# Mutating a minibinder against a DUF2188 domain-containing protein

Our target is a DUF2188 domain-containing protein from a Solirubrobacterales bacterium.

Target sequence: MSTVRVCTDHRGGWEVELPNRETHVSCDTLDEARSLAYLYAAQAHPCDLVVRDAYDRVLEHELVEHPAIH

Starting sequence of the 80-residue minibinder: MSEFEKRALAFKKFAEATGGKAEVRARAKERLKNVSKEDLVTAAFELLEIAQYFKRKGDFKTKEAAKEYRDVAIETGLNQ

Co-folded model of the target and the binder:
Amino acid sequence: MSTVRVCTDHRGGWEVELPNRETHVSCDTLDEARSLAYLYAAQAHPCDLVVRDAYDRVLEHELVEHPAIH
Amino acid sequence: MSEFEKRALAFKKFAEATGGKAEVRARAKERLKNVSKEDLVTAAFELLEIAQYFKRKGDFKTKEAAKEYRDVAIETGLNQ
Repeated sequence: MSTVRVCTDHRGGWEVELPNRETHVSCDTLDEARSLAYLYAAQAHPCDLVVRDAYDRVLEHELVEHPAIH
Repeated sequence: MSEFEKRALAFKKFAEATGGKAEVRARAKERLKNVSKEDLVTAAFELLEIAQYFKRKGDFKTKEAAKEYRDVAIETGLNQ
């Protein structure tokens, strides 16, 4: 089971952390980060998607289980 | 010049040839319509890197074009 995470960065932006933890990608807005994380999770399903706010509180926690088409 | 910088420069030339966001979106939809979800994920991450690269250089027109193209890649992948 993989987990993709979204959290704030130190510069007013948002960060997507892929399951390997060696890939961190910065986005300008939460909506951008959430959309990218969800696309990854839908492709990598089953995959947990966790979104945290600036205060480290969980805003969203979703297990993405889009079955493969085919 | 790195391979990333070559692709970023190629994207800038594409962006300069468009008349705005609507044209970027239309061209992106056509170019991406038959691309696998796996490759759309790869494209979306690369376009984010391209957008950040041009943001750091102060080229906000190209940055916005890359974000628009990325948004199409995301939309296309999620509709599959």

Every structure and binding outcome here comes from computation, and none has been measured.

1. With L78Y introduced, the predicted affinity of the binder for the target falls. Position 78 lies in the binder's fourth helix, and tyrosine replaces its branched side chain with a larger aromatic one. Neither design can be placed reliably on the target, so contacts cannot explain the drop. The starting design remains our template, the best design so far, from which the next candidate is made.

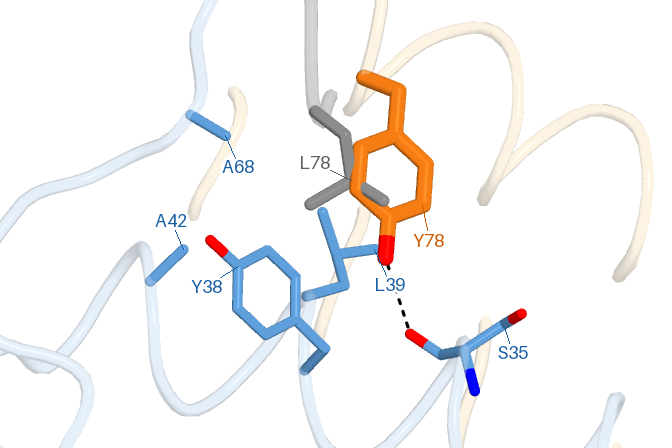
Binder mutation L78Y near target S35, Y38, L39, A42 and A68, with the old side chain in gray, the new one in orange and target residues in blue. In every panel, a dashed line is a polar contact in that particular model; some don't hold up in repeat predictions, and the text doesn't count them.

2. Predicted affinity for the F45I variant stays about the same. This mutation, in the third helix, exchanges an aromatic ring for a smaller hydrophobic group. The binding geometry is uncertain both before and after, so we learn little about what the position needs. The template keeps F45.

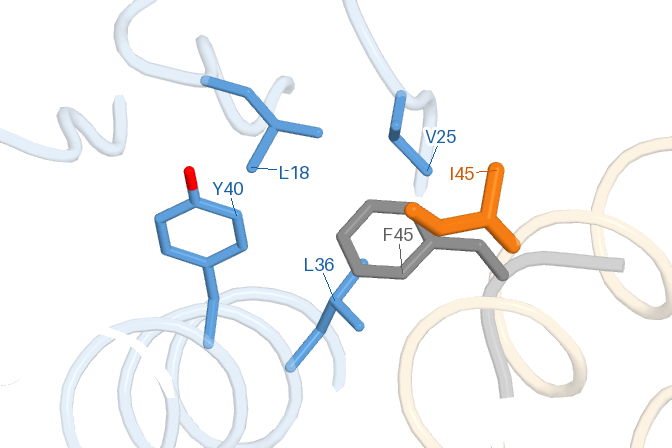
Binder mutation F45I with target L18, V25, L36 and Y40.

3. If we introduce L78M, what we see is looser predicted binding. Again, neither design has a dependable placement. Since flexible methionine and bulky tyrosine both fall short, we might infer that the shape of leucine matters here, beyond its hydrophobicity.

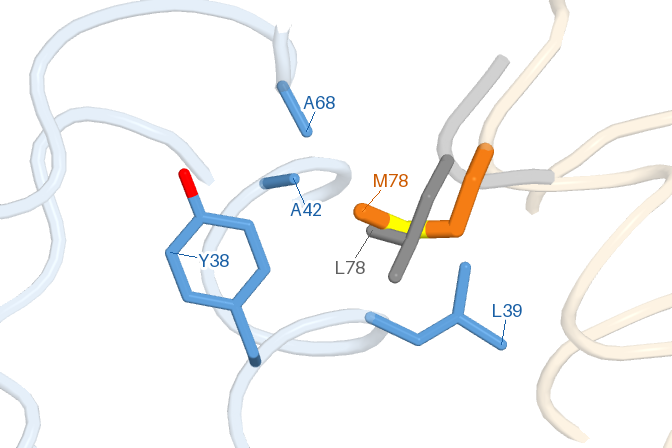
Binder mutation L78M with target Y38, L39, A42 and A68.

4. Engineered into the template, the A10E mutation tightens modelled binding to the target. The binder now takes up a defined position, yet its E10, in the first helix, has no consistent contact with the target. The benefit is presumably indirect, perhaps through helix stability or overall charge, and the contacts do not settle it. This candidate becomes the template.

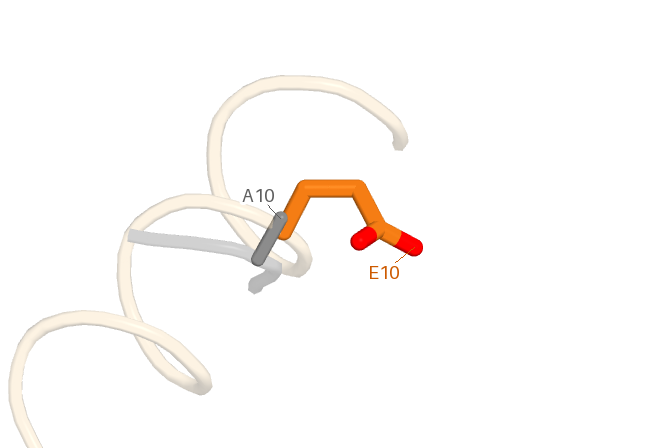
Binder mutation A10E, with no target residue near enough to be drawn.

5. With K63L introduced, computed affinity holds roughly steady. Binder K63, in the fourth helix, only grazes target D28, and leucine makes no lasting contact at all. So marginal an approach between opposite charges seems to be worth little in this template. We keep the lysine.

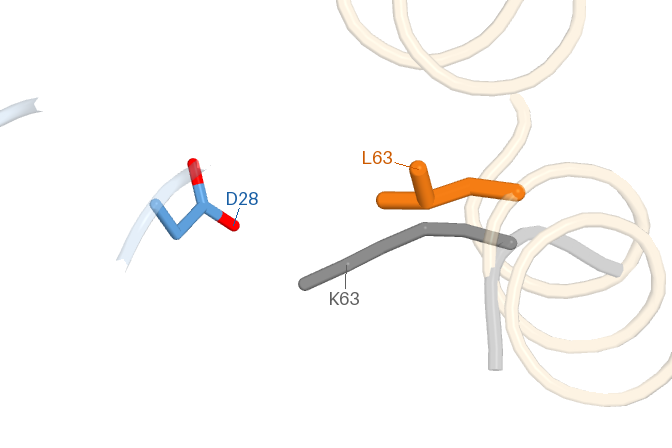
Binder mutation K63L with target D28.

6. Predicted affinity for the K37N variant goes down. Binder K37, in the third helix, rests against Q43 in the target's helix, whereas the candidate has no reliable binding geometry. Asparagine is shorter than lysine and less comfortable in a helix, so lost reach or a less stable helix could be responsible.

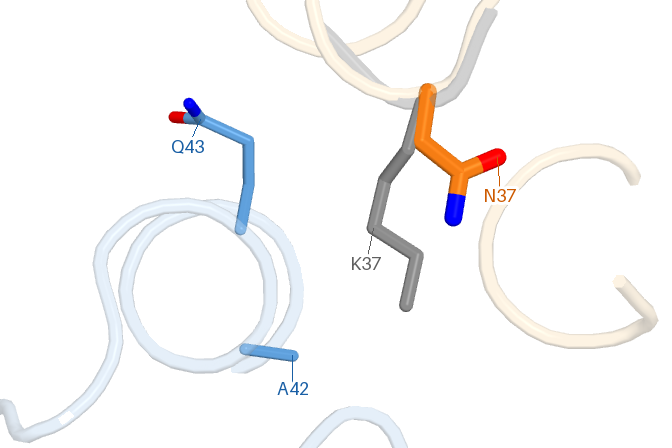
Binder mutation K37N with target A42 and Q43.

7. If we introduce A73D, we see much looser modelled binding. Binder A73, in the fourth helix, just brushes target L39, and with aspartate there the complex is no longer well defined. A likely reading is that a charged group is costly so near a hydrophobic surface, where it may have to shed water.

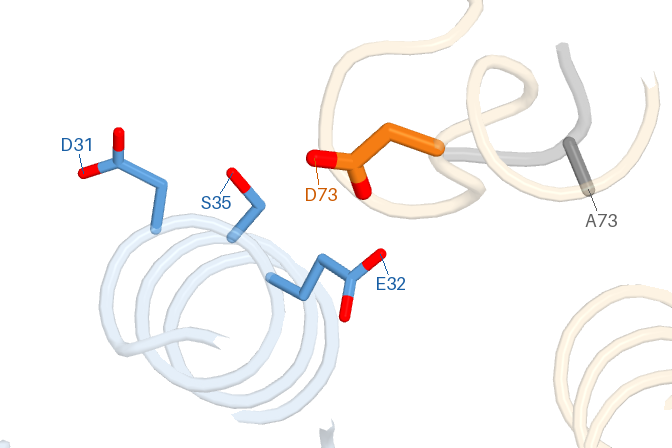
The binder's A73D variant laid onto the template's pose, with target D31, E32 and S35.

8. Built into the template, A73R greatly loosens predicted binding. The light contact with target L39 again gives way to an uncertain placement. Both signs of charge fare badly, which suggests that the position needs something small or uncharged. A residue with very little target contact can still be hard to replace.

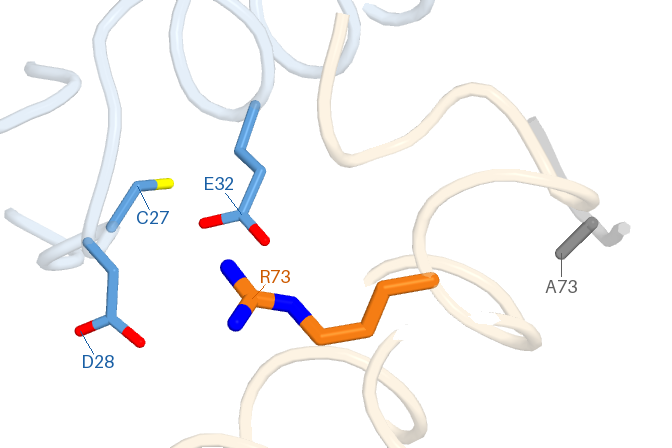
The binder's A73R variant laid onto the template's pose, with target C27, D28 and E32.

9. With Q52R introduced, expected affinity falls. Binder Q52, in the third helix, lies just within reach of target S26 and D28. Arginine could in principle pair with that aspartate, but the candidate does not settle into a clear binding mode, and we have no evidence that such a pair forms.

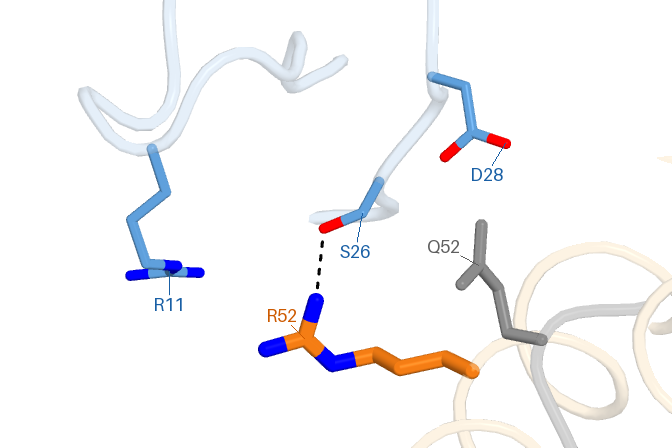
Binder mutation Q52R with target R11, S26 and D28.

10. Predicted affinity for the R70K variant goes up. Binder R70, in the fourth helix, forms a salt bridge with target E32. Lysine keeps that bridge and also packs against the glutamate. Binder D71 comes close to target E32 as well, an unfavorable meeting of negative charges, but the snugger fit of lysine may outweigh it. The template now carries A10E/R70K.

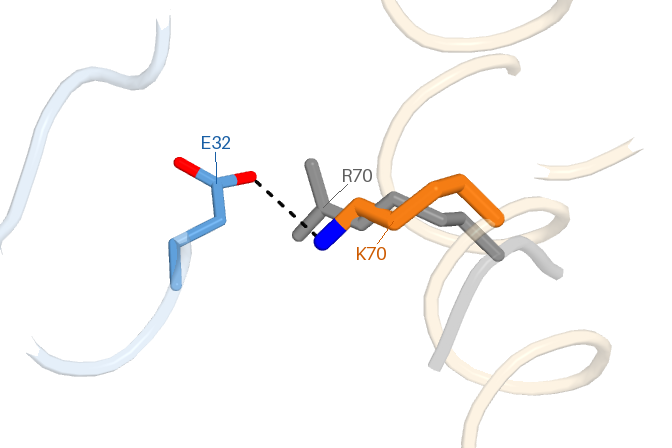
Binder mutation R70K with target E32.

11. If we introduce Q52R into this updated template, what we see is looser predicted binding. Here binder Q52 lies against target S26 and hydrogen-bonds to its backbone. Arginine loses that bond and only skims the serine, while a salt bridge between binder K63 and target D28 also disappears. Glutamine's shorter, neutral side chain appears better matched to this target strand.

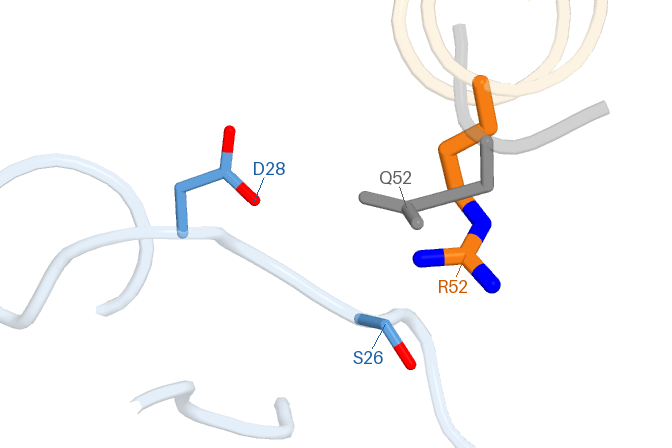
Binder mutation Q52R with target S26 and D28.

12. Engineered into the template, E38L leaves computed binding about where it was. Binder E38, in the third helix, leans on target Q43, and leucine does the same. That contact apparently has no need of a negative charge. With nothing clearly gained, the template retains glutamate.

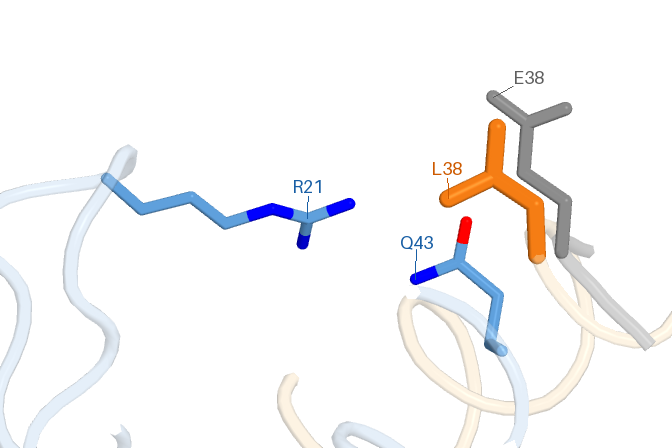
Binder mutation E38L with target R21 and Q43.

13. With L78P introduced, predicted affinity falls sharply. In this template, binder L78 nestles against Y38 and L39 of the target's helix, but the proline candidate cannot be placed with any certainty. Proline lacks both leucine's reach and the backbone NH used in helical hydrogen bonding, so it may spoil the packing and the end of the helix together. Leucine has now outperformed tyrosine, methionine and proline.

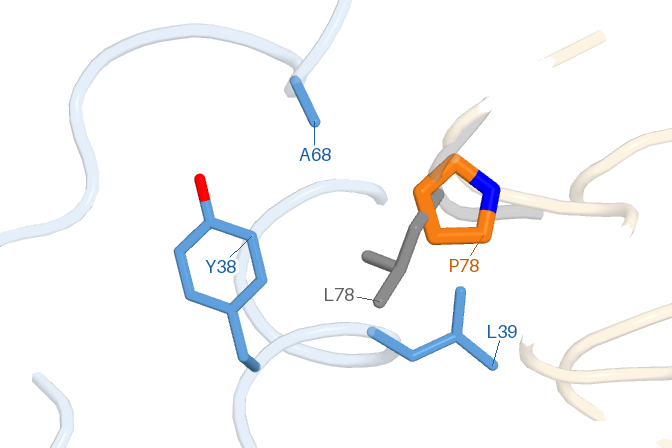
Binder mutation L78P with target Y38, L39 and A68.

14. Predicted affinity for the I74V variant goes down steeply. Binder I74, in the fourth helix, fits against target S35, L36 and L39. Valine is only a methylene group smaller, yet the binding mode becomes uncertain. We can infer that this largely hydrophobic patch needs the full length of isoleucine to fill it.

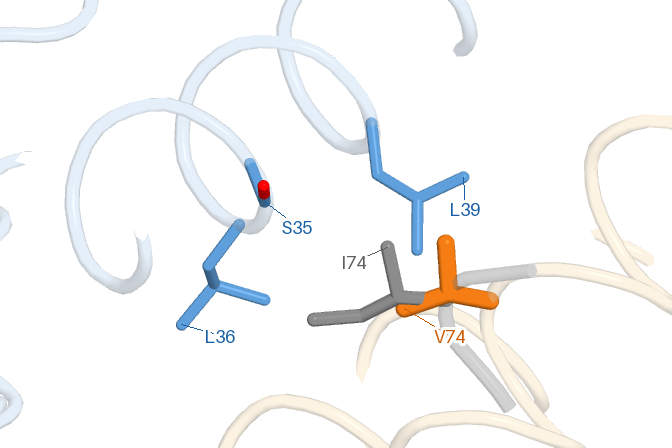
Binder mutation I74V with target S35, L36 and L39.

15. If we introduce E49F, modelled binding becomes far looser. Binder E49, in the third helix, has no persistent target contact, and the candidate has no trustworthy placement, so the contacts leave the loss unexplained. One possibility is that a large hydrophobic group here disturbs the binder's fold or encourages competing orientations.

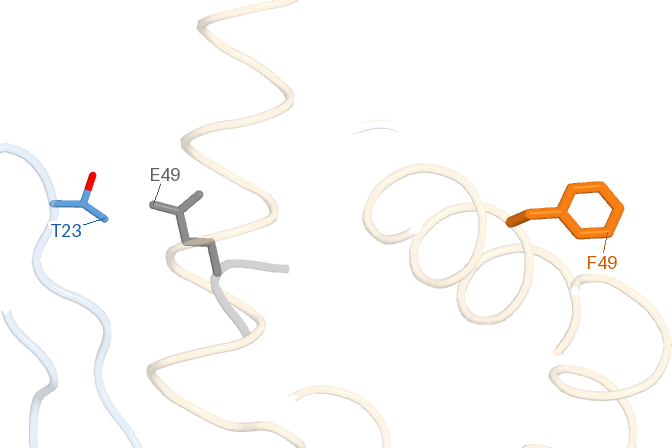
The binder's E49F variant laid onto the template's pose, with target T23.

16. Built into the template, L48Q greatly tightens predicted binding. Binder L48, in the third helix, sits against target V25 and L36. Glutamine preserves that packing, extends it to target C27 and hydrogen-bonds to the backbone of target S26. Its amide can satisfy a strand's backbone as leucine cannot, which plausibly accounts for much of the gain. Elsewhere, binder F45 now meets target Y40, and binder Q52 hydrogen-bonds to target D28. Binder K70 gives up its packing and salt bridge with target E32 to lie against target L36, while binder E38 leaves target Q43. The template becomes A10E/L48Q/R70K.

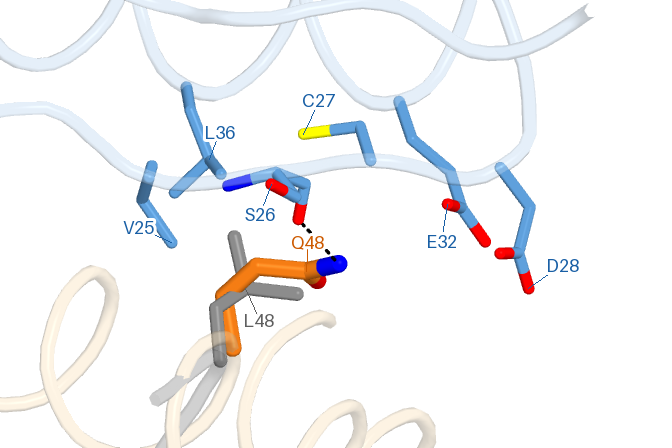
Binder mutation L48Q with target V25, S26, C27, D28, E32 and L36.

17. With K37Q introduced, expected affinity holds about steady. Glutamine rests against target Q43 as lysine does. Set beside the loss with asparagine in an earlier template, this suggests that length or helix preference matters more here than positive charge. The template keeps K37.

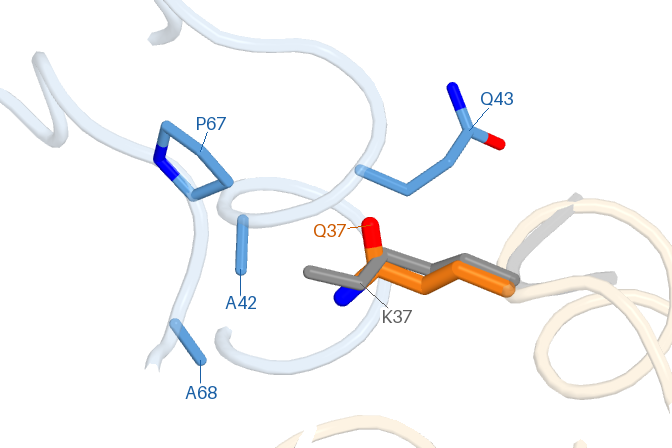
Binder mutation K37Q with target A42, Q43, P67 and A68.

18. Predicted affinity for the E49D variant stays essentially the same. In the current template, binder E49 makes glancing contact with target H24 and V25, and so does aspartate. Side-chain length seems unimportant as long as the acidic group remains. The mutation is not carried forward.

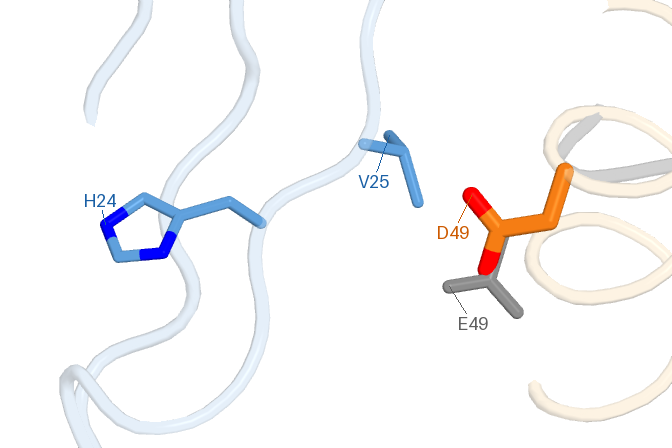
Binder mutation E49D with target H24 and V25.

19. If we introduce E49M, what we see is much looser predicted binding. The binder shifts on the target: where glutamate brushes target H24 and V25, methionine instead packs against target Y38 and L39. Target D28 loses its hydrogen bond with binder Q52 and its salt bridge with binder K67, and binder K70 comes away from target L36. Taken with phenylalanine and aspartate, this suggests that an acidic residue at 49 helps maintain the binder's orientation, while a hydrophobic one invites poorer alternatives.

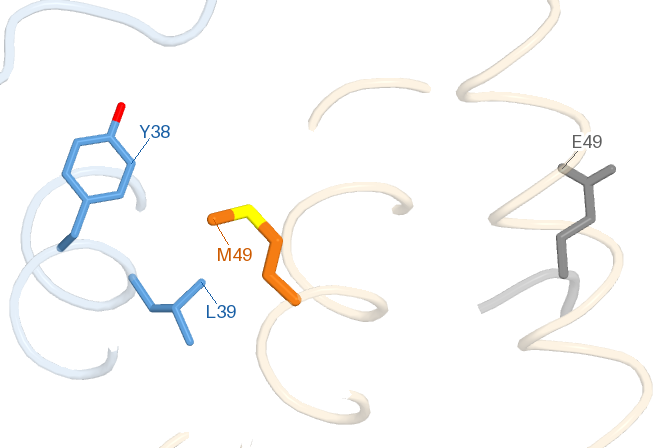
Binder mutation E49M, with the old binder laid onto the new pose beside target Y38 and L39.

The best design overall is the A10E/L48Q/R70K binder from candidate 16. It is predicted to bind far better than the starting design, and its interface is modelled with confidence.

Final sequence: MSEFEKRALEFKKFAEATGGKAEVRARAKERLKNVSKEDLVTAAFELQEIAQYFKRKGDFKTKEAAKEYKDVAIETGLNQ

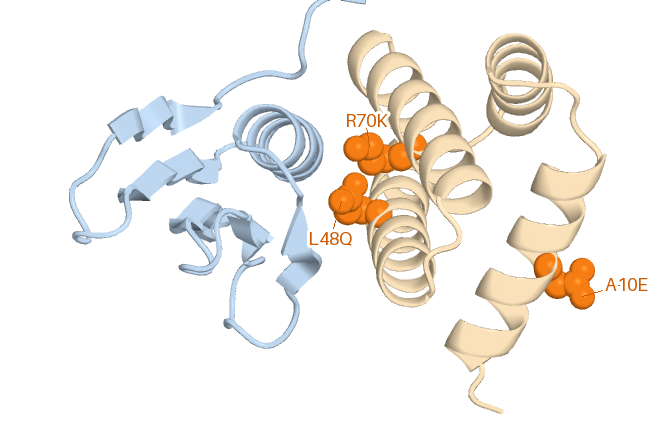
The whole final complex, with the target in pale blue, the binder in pale orange and the side chains of A10E/L48Q/R70K as orange spheres.

So what does this target want from a binder? The predictions favor a hydrophobic center supplied by the third and fourth helices. Binder V41 covers target L39, Y40 and Q43, and binder F45 spans target V16, L18, V25, L36 and Y40, although the need for these exact side chains is not established. The evidence is firmer for isoleucine at binder position 74, against target S35, L36 and L39, and for leucine at 78, against target Y38 and L39.

Beside that center, the predictions favor glutamines at binder positions 48 and 52, hydrogen-bonding to the target's S26 backbone and D28, respectively. Lysine is preferred to arginine at binder position 70, where it ends up against target L36. In the final model, binder K55 and K67 form salt bridges with target D28, and K67 also pairs with target E32, though neither lysine is tested by mutation. Around the edges of the binder, the preference is for a long side chain at 37, an acidic one at 49 and alanine at 73, with glutamate at 10 apparently helping from a distance.

The changes to avoid, on these predictions, are shortening binder I74, replacing L78, putting a charge at 73, and placing asparagine at 37, arginine at 52 or a large hydrophobic residue at 49.